The starting design was an 82-residue minibinder set against a strand and neighbouring helices of an ORC1/DEAH AAA+ ATPase domain-containing protein from Gammaproteobacteria.

Target: MKLKQQLSEFMAASGMNQTQIATQIGKSPAVVSQYLKGHYRGDNSKLERQLKQLMERYQQKRKNIKLGFVETQTARRIMRLVSMAHEDCEIQLVIGEAGLGKTVTLKEYANDHADVIFIEVEPTFNAKVLLATLCDKLGLGPSRTNHEMFEAVRAKLNNSGRLLIIDEAELLQHKPLEILRRLHDLAGIGVVLAGMPRLRANLRGKRGEFKQLYSRVAFALDLGQRLSDDDLGLMAASALGTDDHNACLIDACDGNARRLAKLVRGIKRYADDSGEPISDKMIEQFSEMLIR

Starting design: MKRVKVELEGDIVRITWPDGEILEVHKEKIMNDDEPKEWVIPTEQGIVEVDAYGANSEEKLRKVLEKLEEKLNELFEEDARR

Here is the predicted structure of the unmutated complex.
Amino acid sequence: MKLKQQLSEFMAASGMNQTQIATQIGKSPAVVSQYLKGHYRGDNSKLERQLKQLMERYQQKRKNIKLGFVETQTARRIMRLVSMAHEDCEIQLVIGEAGLGKTVTLKEYANDHADVIFIEVEPTFNAKVLLATLCDKLGLGPSRTNHEMFEAVRAKLNNSGRLLIIDEAELLQHKPLEILRRLHDLAGIGVVLAGMPRLRANLRGKRGEFKQLYSRVAFALDLGQRLSDDDLGLMAASALGTDDHNACLIDACDGNARRLAKLVRGIKRYADDSGEPISDKMIEQFSEMLIR
Amino acid sequence: MKRVKVELEGDIVRITWPDGEILEVHKEKIMNDDEPKEWVIPTEQGIVEVDAYGANSEEKLRKVLEKLEEKLNELFEEDARR
């Protein structure tokens, strides 16, 4: 049967085993095994429908993951800077407002390179949490002290050619940042610090406590607050699933990425609630309702 | 007519493109004591290399930055014509 062959090919491509497939369709592994061998005595039509639906959901899920990354001009600039940090073992800064695609682009790079460690900082991050996170991502066992964790991490990273990508780095205080600088200096690895404009202000601080880190930065890429019309169009098309309204959205947002985000959110919600299709007139009406 | 600008402000070299992209680098990454040095700058139009030999003072650094500005504008204008 063609579906049995399709299922076998799906398992090879996806890495899912019979047990995982059975779980997804609410059946025992024995049912999947018997089906593949041609020995299943139950309702084959129902089972085949469930299996086909599983494969279709998986393919759609993978399409949605790919659609989360938009290859804007901004994304290409970020990728180029990140690849240089990775290859040359440099410290680089990526600075920009929220909604410019910074995080999605950095995650895409990390997903494509097995030797990249991606860390998204939380407000409670301190030196211990940073070191514990690095130990975990490097497969190192628990350690009793920050010093022991630092030495284990440094030794593991030493001349490894690895890259650390730290997103939302403006949330880091002095000690975690000093640890990253020391890892760069002592282990010879690349580091990308990405975040909001406050990150740059923090590193330029007048107390001198970040002077050693900032002097190590090879380049600071400042993405600003705005995307180009071309990038806005790519983002709008990604968000709506069509470029039919790009010209209208770009005009309505007047080059303002925050305004674009508000417009798209509002019209998507209204269209979903009302059942009406998205139209240029709807966009214009919502644009007139936005203050600014 | 908009151009790429390369400026030295205090200790920071700032490269600004007409579309508002900014790259910053600390001058210490460029300056040297009369040793061969090439400074490599990533751009959307490609990698730009600038000879930074002998940039051991702000005056000599500014000459390197003027050369960089010239190269970046040549690349930017060439790309815009495509």
């Amino acid at each position: 049967m063609k579906l049995k062959q399709q299922l076998s090919e799906f398992m090879a491509a996806s890495g899912m085993n019979q047990t995982q497939i059975a779980t997804q369709i609410g059946k025992s592994p024995a049912v999947v095994s018997q089906y593949l061998k041609g020995h299943y005595r139950g309702d084959n039509s129902k089972l085949e429908r469930q299996l086909k639906q599983l494969m279709e959901r998986y393919q759609q899920k993978r399409k949605n993951i790919k659609l989360g990354f938009v290859e804007t001009q901004t994304a290409r600039r970020i990728m180029r800077l990140v690849s240089m940090a990775h290859e040359d073992c440099e410290i680089q800064l990526v600075i920009g407002e929220a909604g410019l695609g910074k995080t999605v682009t950095l995650k895409e790079y990390a997903n494509d390179h097995a030797d990249v460690i991606f860390i998204e900082v939380e407000p409670t991050f301190n030196a211990k949490v940073l070191l514990a996170t690095l130990c975990d991502k490097l497969g190192l066992g628990p350690s009793r002290t920050n010093h022991e964790m630092f030495e284990a991490v440094r030794a593991k990273l030493n001349n490894s050619g690895r890259l650390l990508i730290i997103d939302e780095a403006e949330l880091l205080q002095h000690k975690p940042l000093e640890i990253l600088r020391r890892l760069h200096d002592l282990a010879g690895i690349g580091v990308v610090l990405a975040g909001m404009p406050r990150l740059r202000a923090n590193l330029r601080g007048k107390r001198g406590e970040f002077k050693q880190l900032y002097s190590r930065v090879a380049f600071a890429l400042d993405l600003g607050q705005r995307l180009s019309d071309d990038d806005l169009g790519l983002m709008a098309a990604s968000a709506l699933g069509t470029d039919d309204h790009n010209a209208c959205l770009i005009d309505a947002c007047d080059g303002n990425a925050r305004r674009l985000a508000k417009l798209v959110r509002g019209i998507k919600r209204y269209a979903d609630d009302s059942g009406e299709p998205i139209s240029d007139k709807m966009i214009e009406q919502f644009s007139e309702m936005l203050i600014r | 007519m908009k151009r790429v600008k390369v400026e030295l402000e205090g200790d920071i070299v700032r490269i600004t493109w007409p579309d508002g992209e900014i790259l910053e680098v600390h001058k210490e990454k460029i300056m040297n004591d009369d040793e061969p040095k090439e400074w490599v700058i990533p751009t959307e139009q490609g990698i730009v290399e600038v000879d930074a030999y002998g940039a051991n003072s702000e005056e000599k650094l500014r000459k390197v930055l003027e050369k960089l500005e010239e190269k970046l504008n040549e690349l930017f204008e060439e790309d815009a014509r495509r």

The binder's third strand paired with the backbone of target Ala220 and Asp222, while binder Leu23, Val25, Trp39, Ile41 and Pro42 gathered around target Phe219. Nearby, binder Asp19, Glu21 and Glu44 formed salt bridges to a target helix bearing Arg76 and Arg77. All structures and binding outcomes here were computed, not measured.

## Round 1: V40L

V40L left predicted affinity about the same. On the binder's fourth strand, valine had grazed target Met84 and Phe219, and leucine only brushed Phe219. The extra carbon found no real packing, and the start remained the running best.

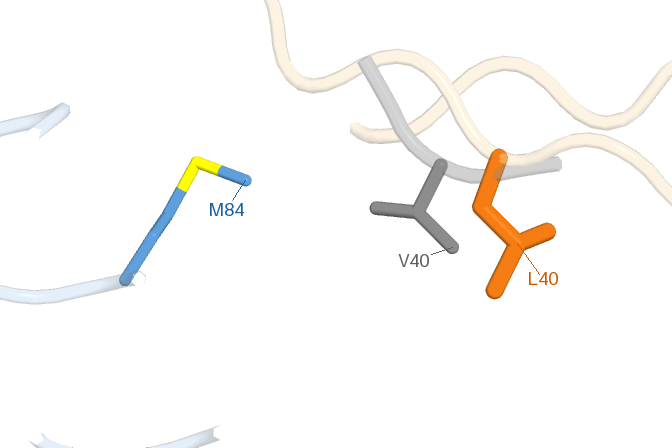
V40L beside target Met84, with the old side chain gray, the new one orange and target residues blue. Dashes in these pictures mark polar contacts in a single prediction; only those that persist from model to model count as bonds in the text.

## Round 2: I22T+E28Y

I22T+E28Y was predicted to impair binding and was dropped. Binder Ile22 had packed against target Asp222 and paired with its backbone, whereas binder loop residue Glu28 had no steady contact. The variant could not be placed reliably, and neither replacement could be blamed alone.

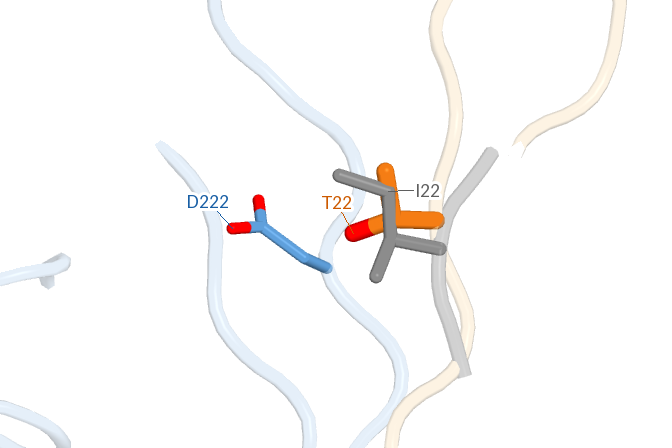
I22T beside target Asp222.

## Round 3: L23I+E44Q

Predicted affinity was lower with L23I+E44Q. Binder Leu23 had rested on target Phe219 and Leu221, and the Glu44 side chain had linked a binder loop to target Gln73, Arg76 and Arg77. Altered branching or lost charge might have mattered, but the new pose was too uncertain to say.

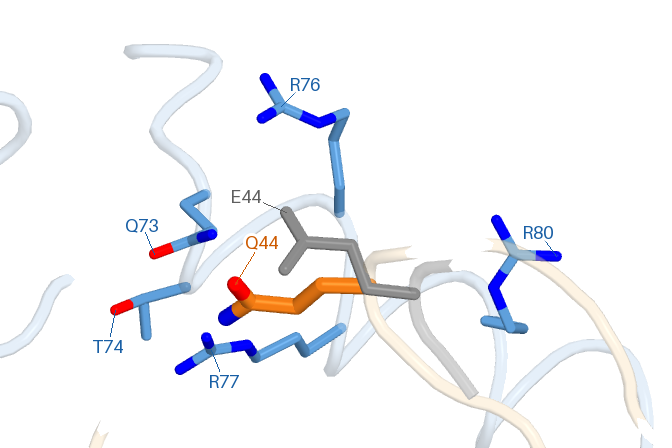
E44Q, laid onto the earlier design's pose, near target Gln73, Arg76, Arg77 and Arg80.

## Round 4: G46Q

G46Q was predicted to destabilize the complex. Gly46, on the binder's fifth strand, had no persistent target contact, and the variant had no dependable pose, so contacts did not explain the result. Perhaps the local fold needed glycine's flexibility or small size.

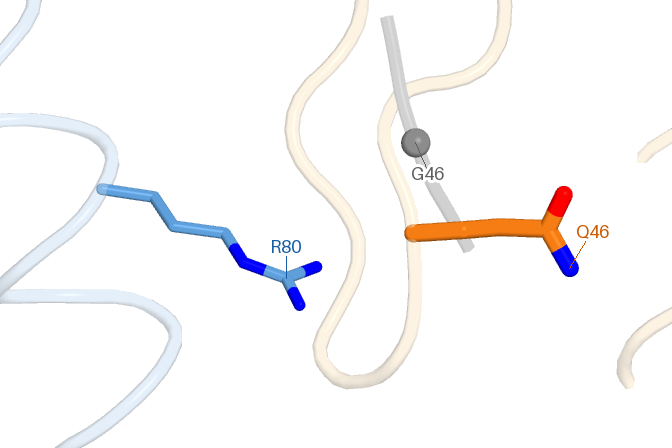
G46Q near target Arg80.

## Round 5: E24W

With E24W, expected affinity was essentially unchanged, and the start stayed the running best. Binder Glu24 had made a salt bridge to target Arg204 and hydrogen bonds to Tyr214 and the Ala220 backbone. Tryptophan could not keep that salt bridge, but its own placement was uncertain.

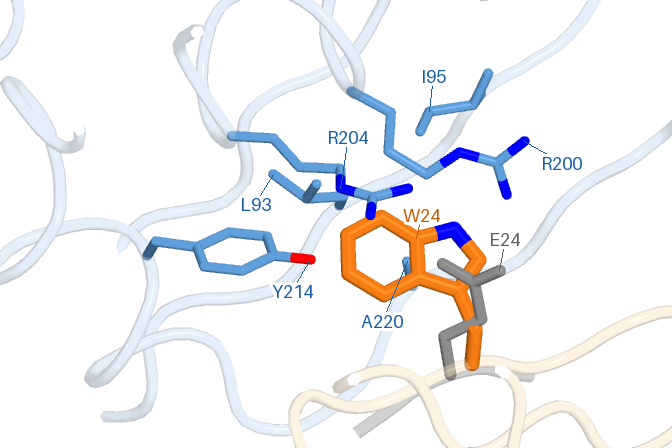
E24W among target Arg200, Arg204, Tyr214 and Ala220.

## Round 6: E21V

E21V was predicted to improve binding greatly and became the running best. Glutamate had both packed against target Arg77 and paired with its charge; valine kept only the packing. Binder Ile12, Ile22 and Val25 also lost some packing, so contacts alone did not explain the gain. Valine's preference for strands, or its lower cost of burial, may have suited this third-strand site.

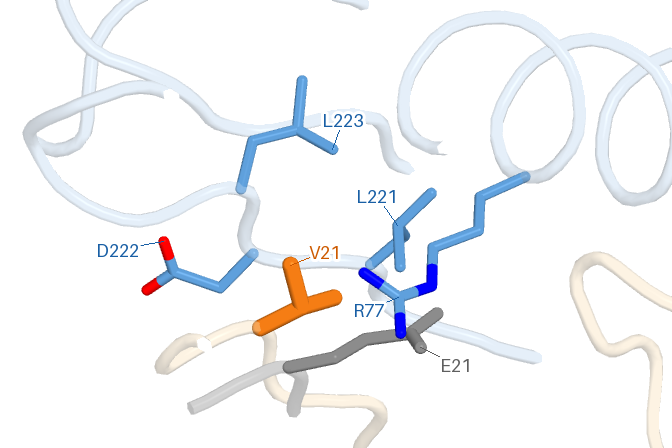
E21V near target Arg77, Leu221, Asp222 and Leu223.

## Round 7: V40A+P42V

V40A+P42V was expected to reduce affinity sharply and was discarded. In the running best, Val40 lay against target Met84, and binder Pro42 nestled among target Arg80, Leu81, Met84 and Phe219. Disturbing this largely hydrophobic fit was a plausible cause, though the variant's pose was unreliable and neither replacement was tested alone.

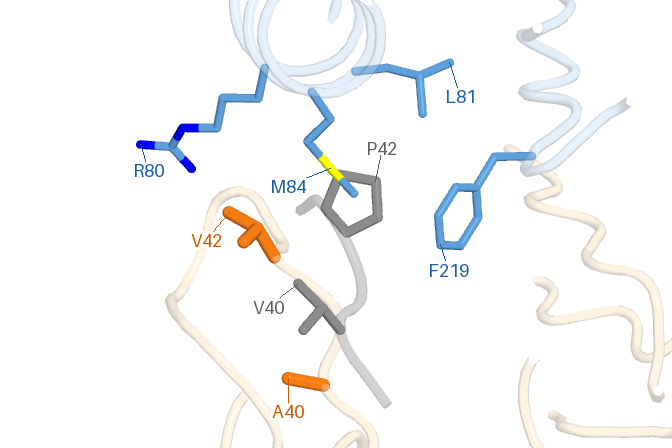
V40A+P42V facing target Arg80, Leu81, Met84 and Phe219.

## Round 8: E44A

Predicted affinity was far higher with E44A, which joined E21V in the running best. Alanine kept the binder loop's packing against target Gln73 and Arg77, while a backbone hydrogen bond replaced the salt bridge to target Arg76. Binder Asp79 also gained a hydrogen bond to target Gln73. A small side chain may have let the loop settle without the cost of desolvating a carboxylate.

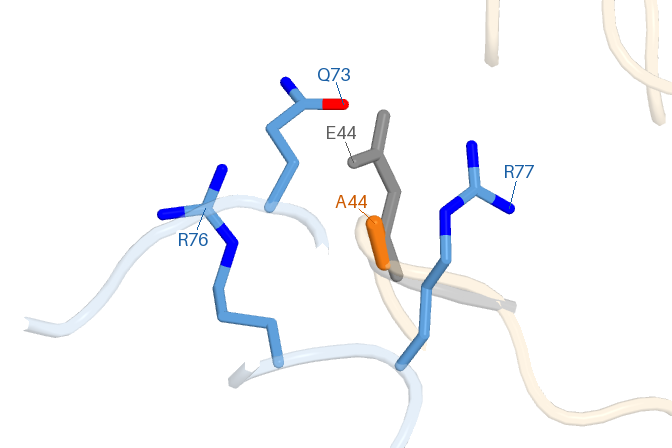
E44A beside target Gln73, Arg76 and Arg77.

## Round 9: G20Y

G20Y was predicted to impair binding and was not kept. Binder Gly20 had skimmed target Asp222, and tyrosine added only glancing contact with target Leu223 and Gly224. Although binder Val40 gained packing against target Met84, losing glycine may have strained this end of the third strand.

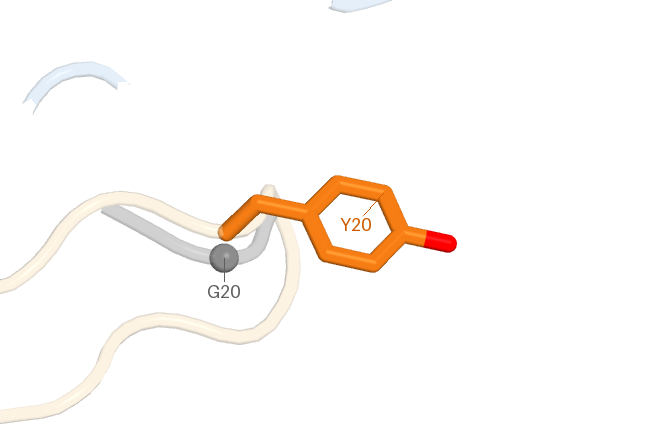
G20Y, with no target residue close enough to be drawn.

## Round 10: W39F

W39F made little difference to predicted binding, so the running best stood. Either ring packed against target Phe219, and binder Ile41 gained contact there too. The smaller aromatic apparently sufficed on this part of the fourth strand.

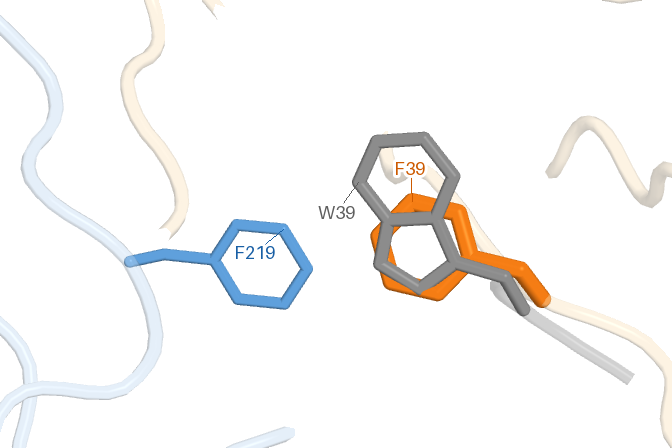
W39F beside target Phe219.

## Round 11: L23F

L23F was predicted to destabilize the complex severely. Phenylalanine retained leucine's contact with target Phe219 but traded target Leu221 for Leu81. Binder Lys29 gained packing against target Ala218, while binder Pro42 lost its hold on target Phe219. The larger ring probably crowded a closely fitted cluster.

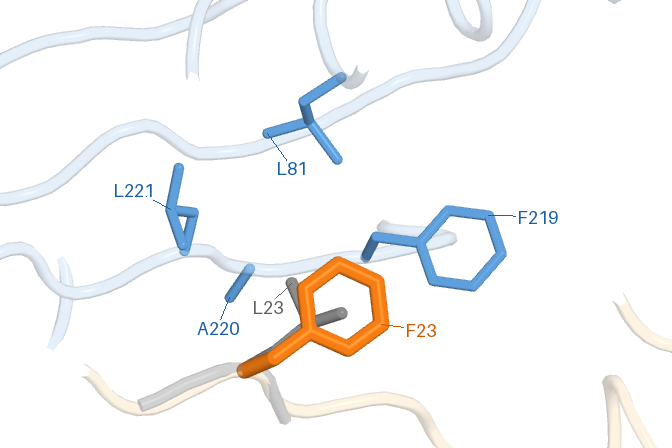
L23F among target Leu81, Phe219, Ala220 and Leu221.

## Round 12: V25T+V40K

V25T+V40K was expected to enhance affinity, and both replacements were carried forward. Binder Thr25 preserved valine's packing against target Phe219 and added a hydrogen bond to the target's Ala218 backbone. Binder Lys40 reached target Asp88 in a salt bridge, where valine had made only marginal contacts.

Either gain could have offset the costs: binder Glu24, Thr43 and Ala44 lost contacts with target Arg200, Arg80 and Arg77, respectively, and binder Arg82 approached the like-charged target Arg76.

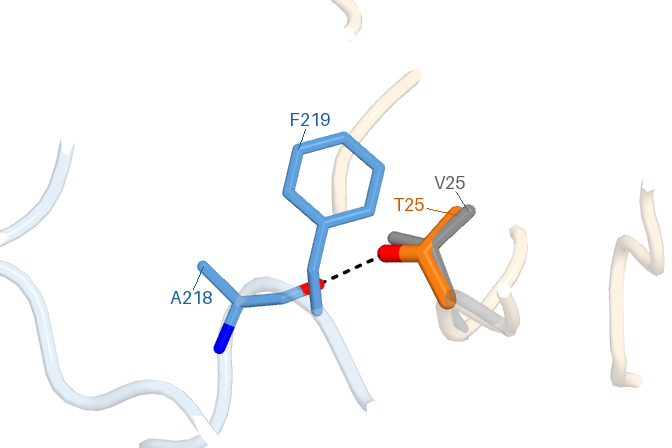
V25T beside target Ala218 and Phe219.

## Round 13: G20K+E24V

Predicted affinity held roughly level with G20K+E24V, which was not adopted. Binder Lys20, like glycine, scarcely reached target Asp222. Binder Val24 gave up the salt bridge to target Arg204 but stayed paired with the Ala220 backbone, suggesting that the charge was dispensable.

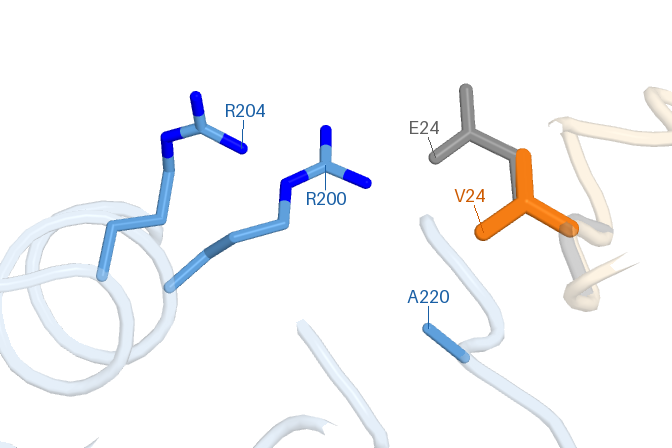
E24V near target Arg200, Arg204 and Ala220.

## Round 14: E24L

E24L was predicted to leave binding much as it was, and the running best remained. Leucine exchanged the salt bridge to target Arg204 for packing against target Arg200. Backbone pairing with target Ala220 persisted, and probably mattered more than the side chain.

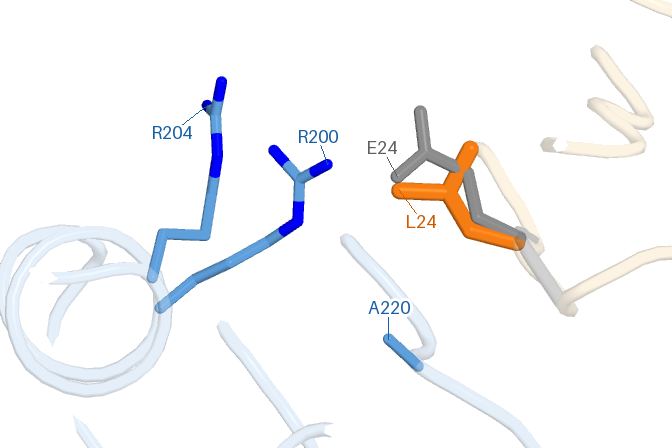
E24L near target Arg200, Arg204 and Ala220.

## Round 15: L23V+K29N

L23V+K29N was expected to reduce affinity and was set aside. Binder Val23 still touched target Phe219 and Leu221, while the hydrogen bond from binder loop position 29 moved from the backbone of target Ser215 to that of Val217. Among other shifts, binder Arg14 neared target Arg204. Looser packing by the shorter valine, the changed loop contact or charge repulsion could each have contributed.

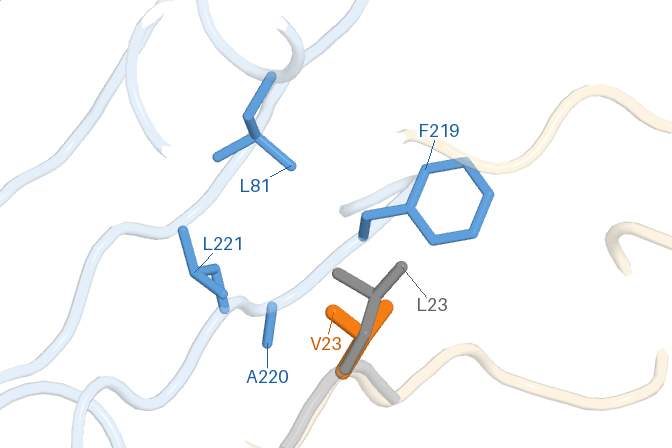
L23V among target Leu81, Phe219, Ala220 and Leu221.

## The final design

The best design overall carried E21V+V25T+V40K+E44A, with a confidently modelled interface and far higher predicted affinity than the start.

Final design: MKRVKVELEGDIVRITWPDGVILETHKEKIMNDDEPKEWKIPTAQGIVEVDAYGANSEEKLRKVLEKLEEKLNELFEEDARR

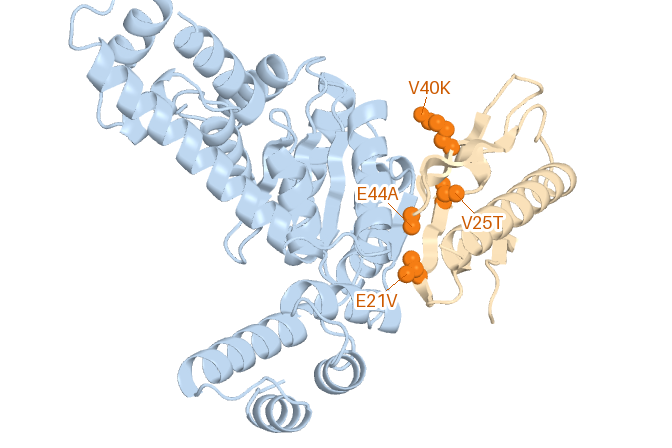
The whole final complex, with the target pale blue, the binder pale orange and side chains that differ from the start as orange spheres.

The predictions favored a binder strand paired through positions 22 and 24 with target Asp222 and Ala220, beside a snug cluster on target Phe219: binder Leu23, Pro42 and an aromatic at 39. Facing target Arg76 and Arg77, they preferred compact nonpolar residues, valine at binder position 21 and alanine at 44, over seemingly complementary glutamates. Binder Thr25 and Lys40 were favored as a pair, offering a hydroxyl to the target backbone and a positive charge to target Asp88.

Binder position 24 tolerated varied side chains. The predictions argued against tyrosine at 20, glutamine at 46 and the combined replacement V40A+P42V. They also favored leaving binder Leu23 alone: every variant that replaced it had lower predicted affinity, although only phenylalanine was tested by itself.